# Reading the Grip of a Nanobody on Elongation Factor Ts

## The surface under the binder

Which part of the target does the binder cover? The target is elongation factor Ts from a Patescibacteria group bacterium, a protein that helps recycle the elongation factor Tu during translation. The starting binder, a nanobody, lies over a mostly greasy patch. On the target's side this includes the helix residues Leu43, Ala46, Ser47 and Met48, the strand residue Val15, and the loop residues His10, Ile62 and Pro65.

Target sequence: MTGRVYAYVHNGGQVGAMIAVMSETDFAAKSAEFEVLCKELCLQIASMNPKNIKALLKQAYIRDPKKTIAELIQEYSARFKEKIVVRALERFAVK

Starting binder sequence: EVQLVESGGGVVQPGGSLRLSCVASRITVSTRAMAWYRQTPGNQRDWLATIALAGITFYADSVKGRFTVSRDNAKNTVYLQMNSLRPEDTALYYCRDLNKGYWGQGTLVTVSS

Residues are numbered sequentially along each chain, not by an antibody scheme. All the structures and all the outcomes below are computed; none has been measured in a laboratory.

What does the binder bring to this patch? Mostly its second loop, CDR2, where Thr50, Ala52, Leu53, Ala54, Ile56 and Phe58 all meet the target. Ala33 from CDR1 touches Met48, and the framework residue Trp47 rests against Pro65. Each trial changes one residue of the working design, the best version so far.

## Along the second loop

How does F58G alter the way the binder recognises the target? Recognition is predicted to worsen greatly, so the working design keeps Phe58. This residue sits near the end of CDR2, with its ring against the target's Leu43, Ser47 and Ile62. Glycine has no side chain to put there, and the model finds no placement it can trust. The likely reason is the loss of a large hydrophobic group from a greasy part of the surface.

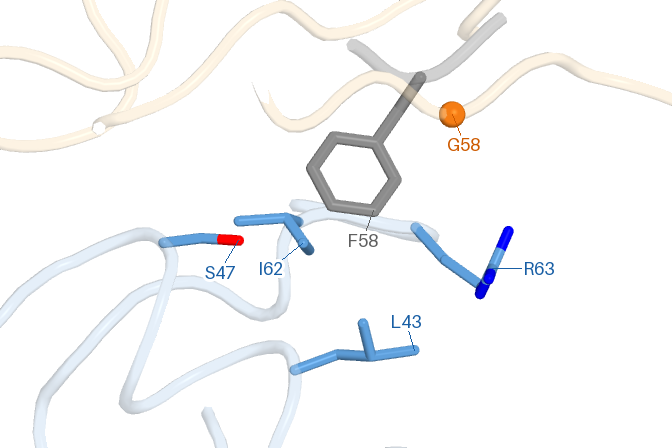
Close-up of F58G with the target's Leu43, Ser47, Ile62 and Arg63; the old side chain is gray, the new one orange and the target's residues blue. Throughout, dashed lines are the polar contacts of just the one model drawn; only those that persist from model to model count as bonds in the text.

Would swapping the working design for the I56Q variant improve our hit against the target? No, a setback is predicted, and Ile56 stays. In CDR2, Ile56 nestles against the target's His10 and Ala46; Gln56 meets Val15 instead. The whole binder also shifts. Tyr37 gains a hydrogen bond to the backbone of Ile62 and contact with Pro65, while Leu53 loses its backbone hydrogen bond with Ser47. Polar glutamine is probably a poorer partner than isoleucine for these mainly nonpolar neighbours.

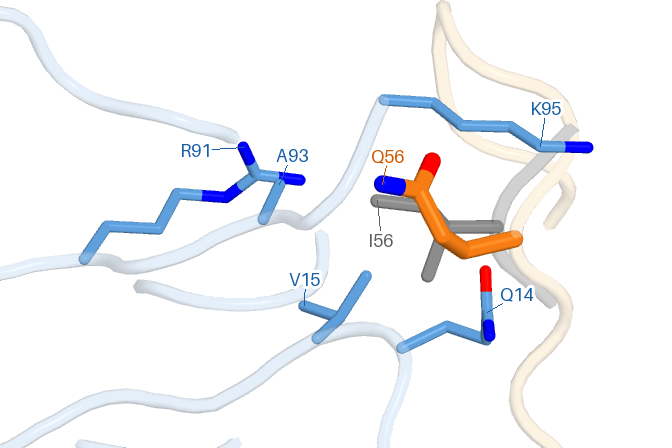
Close-up of I56Q, the old binder laid onto the new pose, with the target's Gln14, Val15, Arg91, Ala93 and Lys95.

What is the binding consequence of the I56S variant for the target? Strongly reduced binding, according to the prediction, so Ile56 remains in place. The contacts at stake are the same ones, with His10 and Ala46 of the target. Serine is both smaller and more polar than isoleucine, and the modelled complex no longer settles into a dependable arrangement. Lost hydrophobic bulk is the plausible cause.

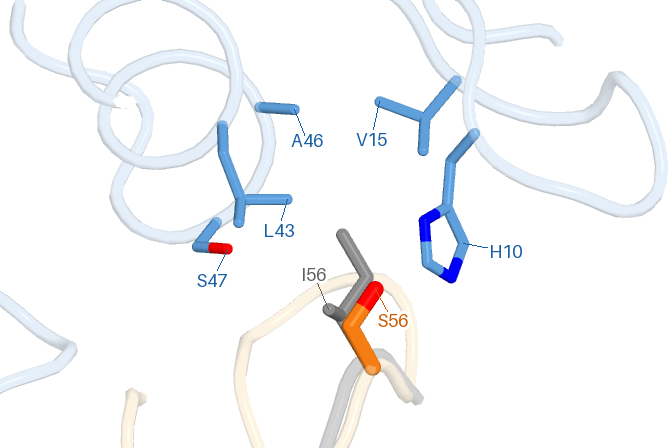
Close-up of I56S, the variant laid onto the earlier design's pose, with the target's His10, Val15, Leu43, Ala46 and Ser47.

Does F58M push the affinity of the binder up or down? Down, by prediction, and Phe58 is retained. Methionine is still hydrophobic and still reaches the target's Leu43 and Ile62, but it trades Ser47 for Arg63. Elsewhere the binder even gains: Tyr37 meets Pro65, and Gln44 forms a hydrogen bond with Lys66. Those additions evidently don't compensate in the model, perhaps because methionine lacks the flat aromatic ring of phenylalanine.

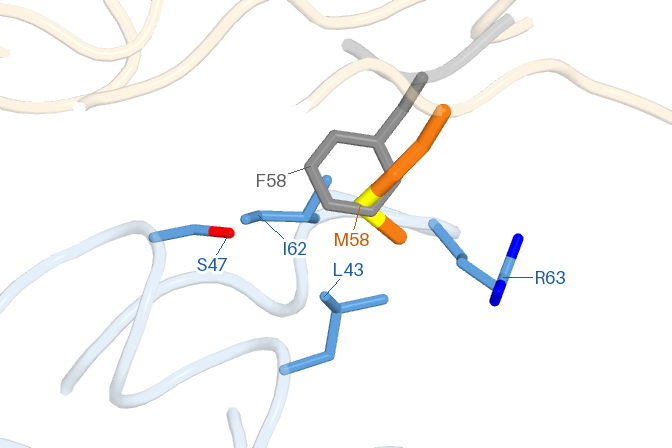
Close-up of F58M with the target's Leu43, Ser47, Ile62 and Arg63.

Does the binder bind the target better with A52Y? No, much worse, the model suggests, so Ala52 stays. Ala52 lies early in CDR2, where its small methyl group rests on the target's Ser47. Tyrosine puts a large ring in its place, and the predicted complex loses any reliable placement. The simplest inference is that there is too little room here for so big a side chain.

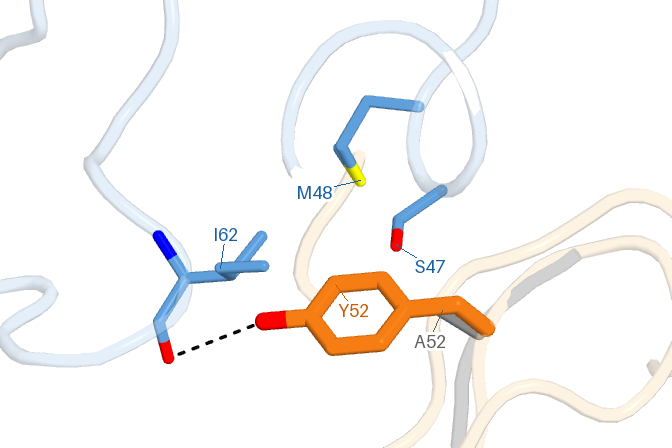
Close-up of A52Y with the target's Ser47, Met48 and Ile62.

Would A54G likely compromise the hold of the binder on the target? Unlikely; the hold is predicted to tighten, and by a large margin, so Gly54 enters the working design. Ala54, in the middle of CDR2, touches the target's Val15. Gly54 gives up that contact, but its backbone forms a hydrogen bond to Lys95.

The binder also shifts as a whole. Tyr37 now hydrogen-bonds to the backbone of Ile62 and touches Pro65, and Trp47 moves from Pro65 to Ile62. In exchange, Thr50 loses Ile62 and Leu53 its backbone hydrogen bond with Ser47. Having no side chain, glycine may let the loop come closer to the target.

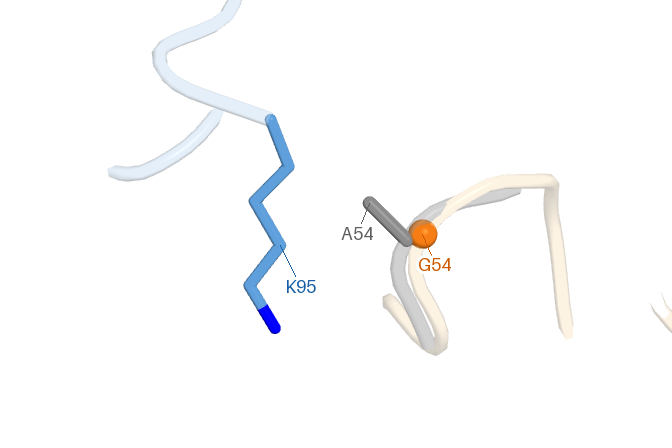
Close-up of A54G, the old binder laid onto the new pose, with the target's Lys95.

## The third loop and its neighbour

How does N99S alter the way the binder recognises the target? Recognition worsens in the prediction, and Asn99 is kept. Asn99, in CDR3, has only a marginal contact with the target's Met48, and Ser99 has no lasting one. The larger change is elsewhere: the binder slides back towards its earlier placement, so Tyr37 loses Ile62 and Pro65 while Leu53 regains its backbone bond with Ser47. Why so modest a substitution should cause this is not clear from the contacts.

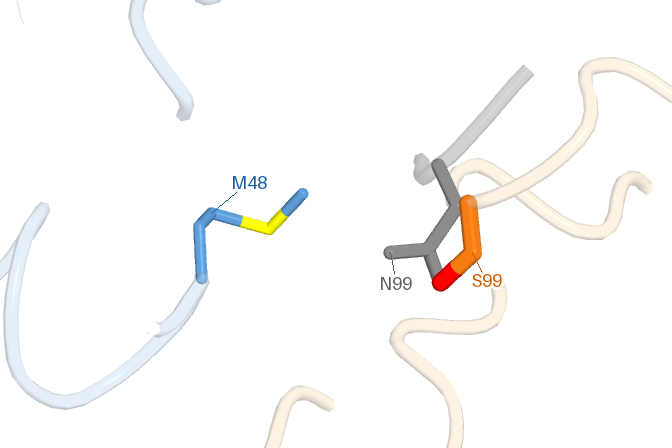
Close-up of N99S with the target's Met48.

Would swapping the working design for the L98I variant improve our hit against the target? No, the model expects a setback, so Leu98 stays. Leu98, next door in CDR3, sits against the target's Met48 and Ile62. Ile98 keeps only a faint touch on Met48, and the binder again slips back, with Tyr37 giving up its contacts. The two side chains are equally greasy and equal in size, so their different shape is the likely reason.

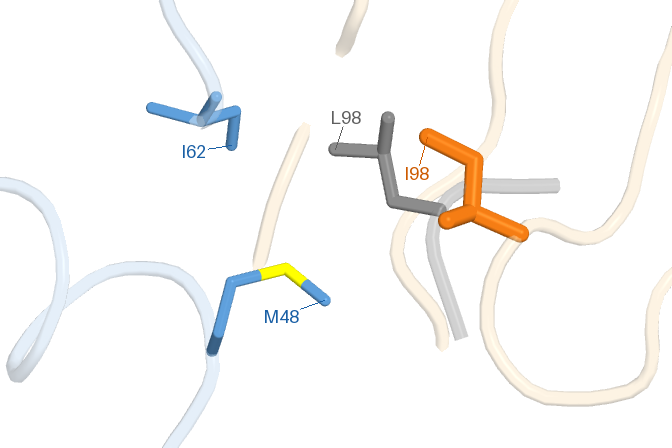
Close-up of L98I with the target's Met48 and Ile62.

What is the binding consequence of the T50G variant for the target? Much reduced binding, by prediction, and Thr50 is retained. Thr50 opens CDR2 and only grazes the target's Ile62, so its direct contact cannot account for so large a loss. The shift of the binder says more: Tyr37 loses its hydrogen bond to Ile62, Gly54 loses the one to Lys95, and Ile56 leaves Gln14. Glycine's extra flexibility may unsettle the loop at this point.

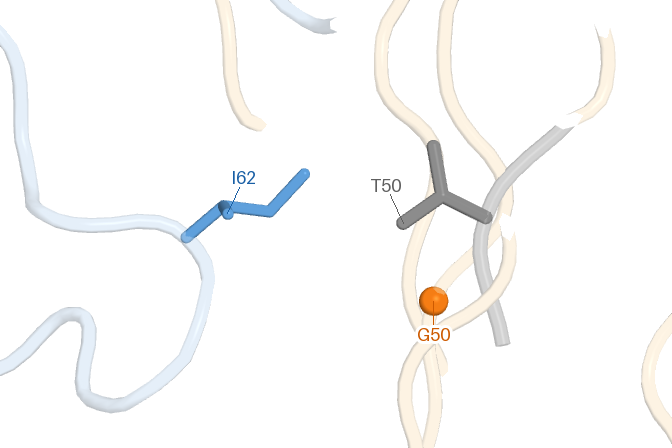
Close-up of T50G with the target's Ile62.

## The tip of the second loop

Does I56Y push the affinity of the binder up or down? Up, the model predicts, and Tyr56 joins Gly54 in the working design. Since the arrival of Gly54, Ile56 has rested on the target's Gln14 and Val15. Tyr56 keeps both, reaches further to Ala93 and Lys95, and hydrogen-bonds to the backbone of Val94 and Lys95. Next to it, the backbone of Thr57 gains a hydrogen bond to Asn11. A larger, aromatic side chain probably covers more of this surface than isoleucine can.

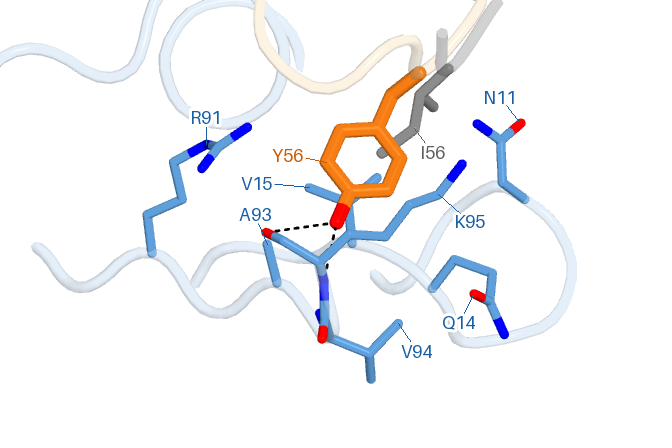
Close-up of I56Y with the target's Asn11, Gln14, Val15, Arg91, Ala93, Val94 and Lys95.

## Around the target's Met48

Does the binder bind the target better with N99Y? No, worse, in the model's estimate, so Asn99 remains. Tyr99 makes a fuller contact with the target's Met48 than asparagine does. Yet Ala33 in CDR1 loses its own contact with Met48, and the backbone of Thr57 loses its hydrogen bond to Asn11. The bulky ring may simply displace neighbours that were already doing useful work.

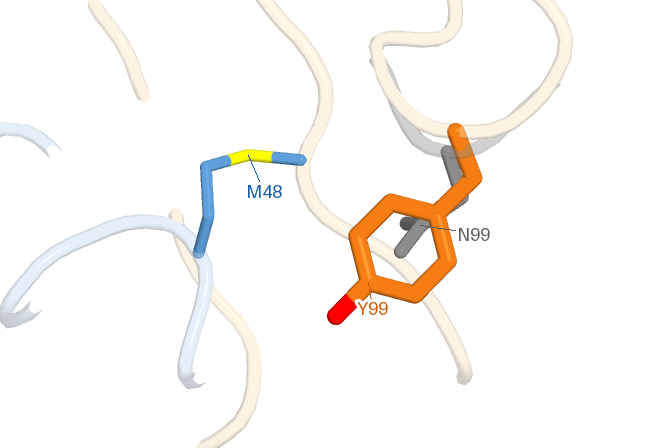
Close-up of N99Y with the target's Met48.

Would A33V likely compromise the hold of the binder on the target? Unlikely; the hold is predicted to tighten, and Val33 is carried forward with Gly54 and Tyr56. Position 33 lies in CDR1, and both alanine and valine rest on the target's Met48. The one recorded loss is the backbone hydrogen bond from Thr57 to Asn11. Valine is larger and more hydrophobic than alanine, so it probably fills the space beside methionine better.

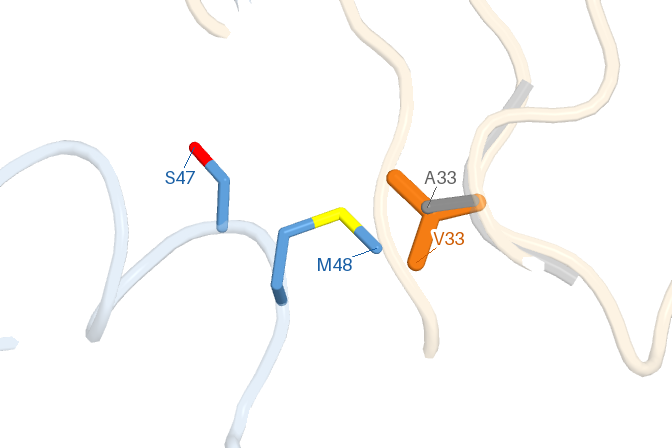
Close-up of A33V with the target's Ser47 and Met48.

## The second loop in its new setting

How does F58L alter the way the binder recognises the target? Recognition is predicted to worsen greatly, and Phe58 stays. In the working design, Phe58 now rests on the target's His10, Ala46 and Ser47. Leu58 touches all three and Val15 as well, while new polar links appear, including a salt bridge between the binder's Asp61 and the target's Lys39. Ala52, however, loses Ser47. A contact tally does not explain so heavy a loss; the missing aromatic ring may be part of it.

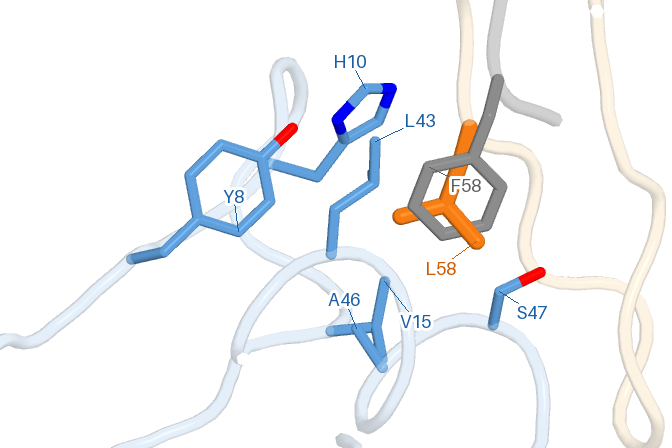
Close-up of F58L with the target's Tyr8, His10, Val15, Leu43, Ala46 and Ser47.

Would swapping the working design for the F58N variant improve our hit against the target? No, a large setback is predicted, so Phe58 is kept. Asparagine would have to replace the ring against His10, Ala46 and Ser47 of the target, and the model cannot place the resulting complex with any assurance. A small, polar side chain is probably a poor substitute for a large hydrophobic one here.

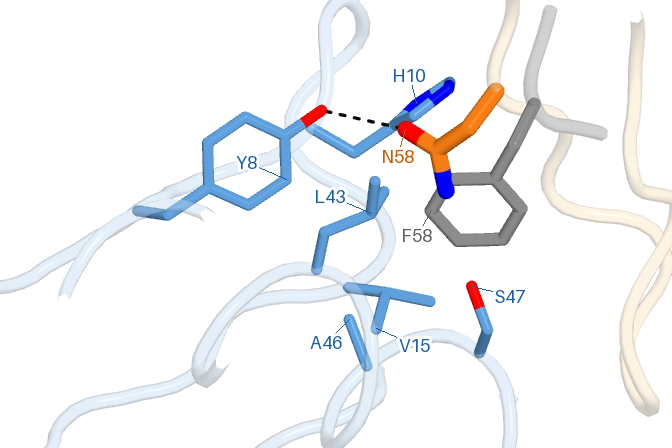
Close-up of F58N with the target's Tyr8, His10, Val15, Leu43, Ala46 and Ser47.

What is the binding consequence of the Y56F variant for the target? Essentially unaltered binding, by prediction, and the working design keeps Tyr56. Tyr56 hydrogen-bonds to the backbone of the target's Gln14, Val94 and Lys95. Phe56 cannot, having no hydroxyl, but it still covers Gln14, Val15 and Ala93 and adds contact with Lys95. This suggests that the ring matters more at this position than the hydrogen bonds do.

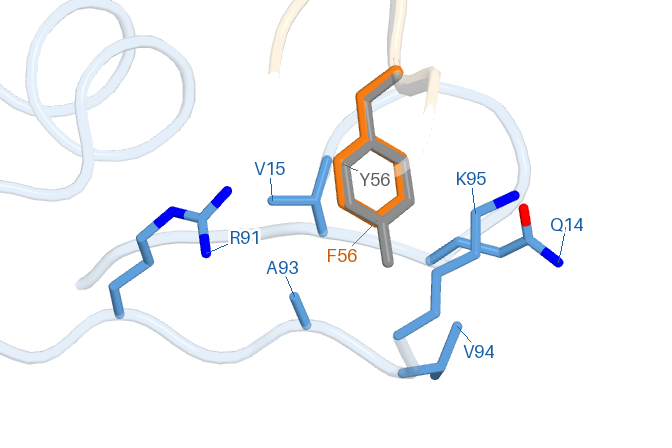
Close-up of Y56F with the target's Gln14, Val15, Arg91, Ala93, Val94 and Lys95.

Does A52T push the affinity of the binder up or down? Neither direction, it seems from the prediction, and Ala52 stays. Like alanine, threonine rests on the target's Ser47, and no other contact changes. Threonine is only modestly larger, so the space at this position can apparently take it, without any predicted reward.

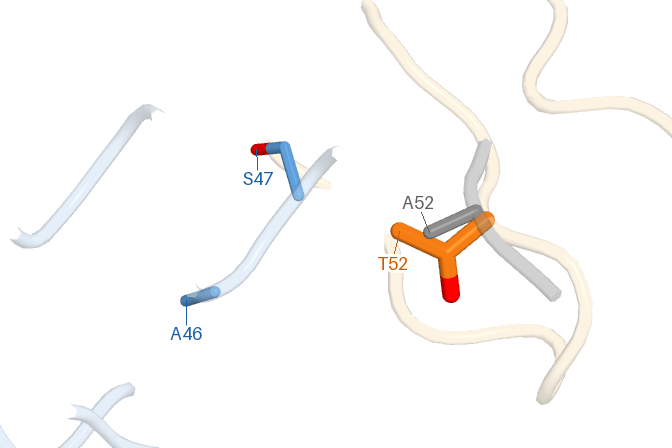
Close-up of A52T with the target's Ala46 and Ser47.

Does the binder bind the target better with F58Y? No, worse, the model indicates, so Phe58 remains. This may surprise, because Tyr58 keeps His10, Ala46 and Ser47 of the target and adds a hydrogen bond to the backbone of Ala46. Thr57 also regains its backbone bond to Asn11. The contacts alone would suggest a gain. One possible reason is the cost of burying a polar hydroxyl where phenylalanine is purely hydrophobic.

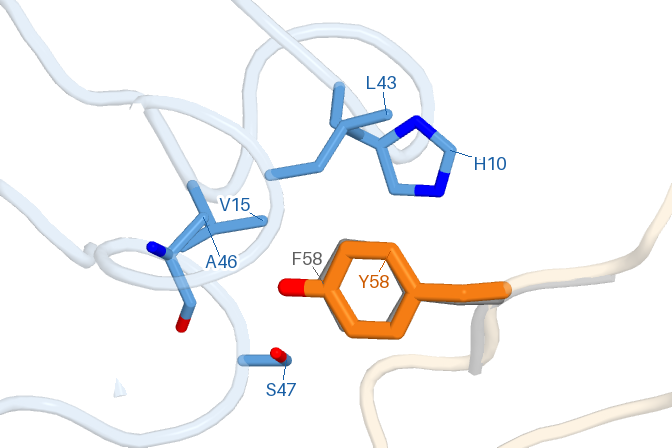
Close-up of F58Y with the target's His10, Val15, Leu43, Ala46 and Ser47.

Would A52H likely compromise the hold of the binder on the target? Yes, it is predicted to compromise it severely, and Ala52 stays. Histidine replaces the small methyl group on the target's Ser47 with a much larger, polar ring, and no trustworthy placement emerges. Crowding is again the likely explanation.

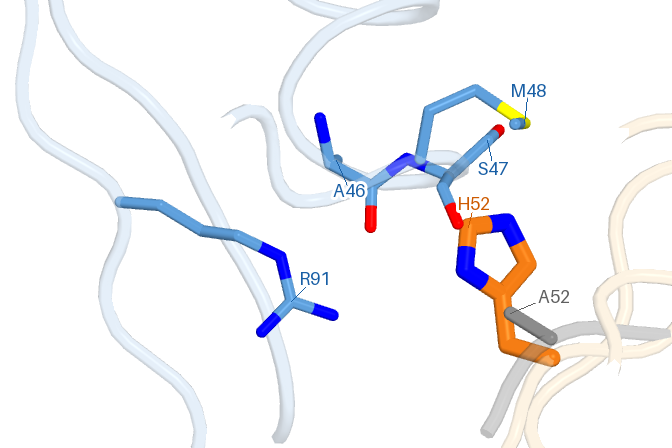
Close-up of A52H, the variant laid onto the earlier design's pose, with the target's Ala46, Ser47, Met48 and Arg91.

## The assembled interface

Which design is the best overall? It is the one carrying A54G, I56Y and A33V, and it is predicted to bind far better than the starting binder.

Final binder sequence: EVQLVESGGGVVQPGGSLRLSCVASRITVSTRVMAWYRQTPGNQRDWLATIALGGYTFYADSVKGRFTVSRDNAKNTVYLQMNSLRPEDTALYYCRDLNKGYWGQGTLVTVSS

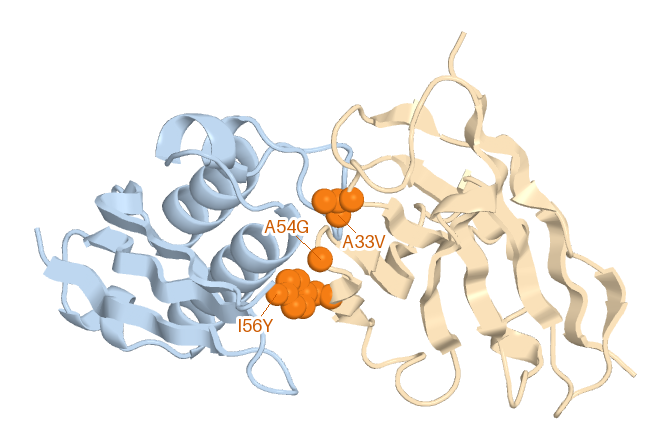
The whole final complex, with the target in pale blue, the binder in pale orange, and the side chains that differ from the start as orange spheres.

## What this target wants from a binder

Which positions carry the interface? In the predictions, CDR2 does most of the work. Position 58 favors phenylalanine: glycine, methionine, leucine, asparagine and tyrosine all fall short, even where they keep or add contacts. The target's His10, Ala46 and Ser47 seem to call for a side chain that is both aromatic and free of polar groups.

What suits the rest of that loop? Position 56 favors a broad aromatic ring over Gln14, Val15 and Ala93 of the target, with tyrosine and phenylalanine about equal. Serine and glutamine fared worse than isoleucine there, though they were tried before the loop gained Gly54. Position 54 favors glycine over alanine, the only comparison made. Position 52 needs something small: alanine and threonine do equally well, whereas tyrosine and histidine are best avoided. Position 50 favors threonine over glycine.

And beside the target's Met48? The predictions favor valine over alanine at position 33, leucine over isoleucine at 98, and asparagine over serine or tyrosine at 99. The framework residues Tyr37 and Trp47 add contacts around the target's Ile62, but neither was varied, so their importance remains an inference.

What is the broader lesson? Fit counts for more than the number of contacts. The predictions favor hydrophobic and aromatic side chains where the target offers a greasy surface, and small residues where the loop runs close to it. An added hydrogen bond is no guarantee of a better design.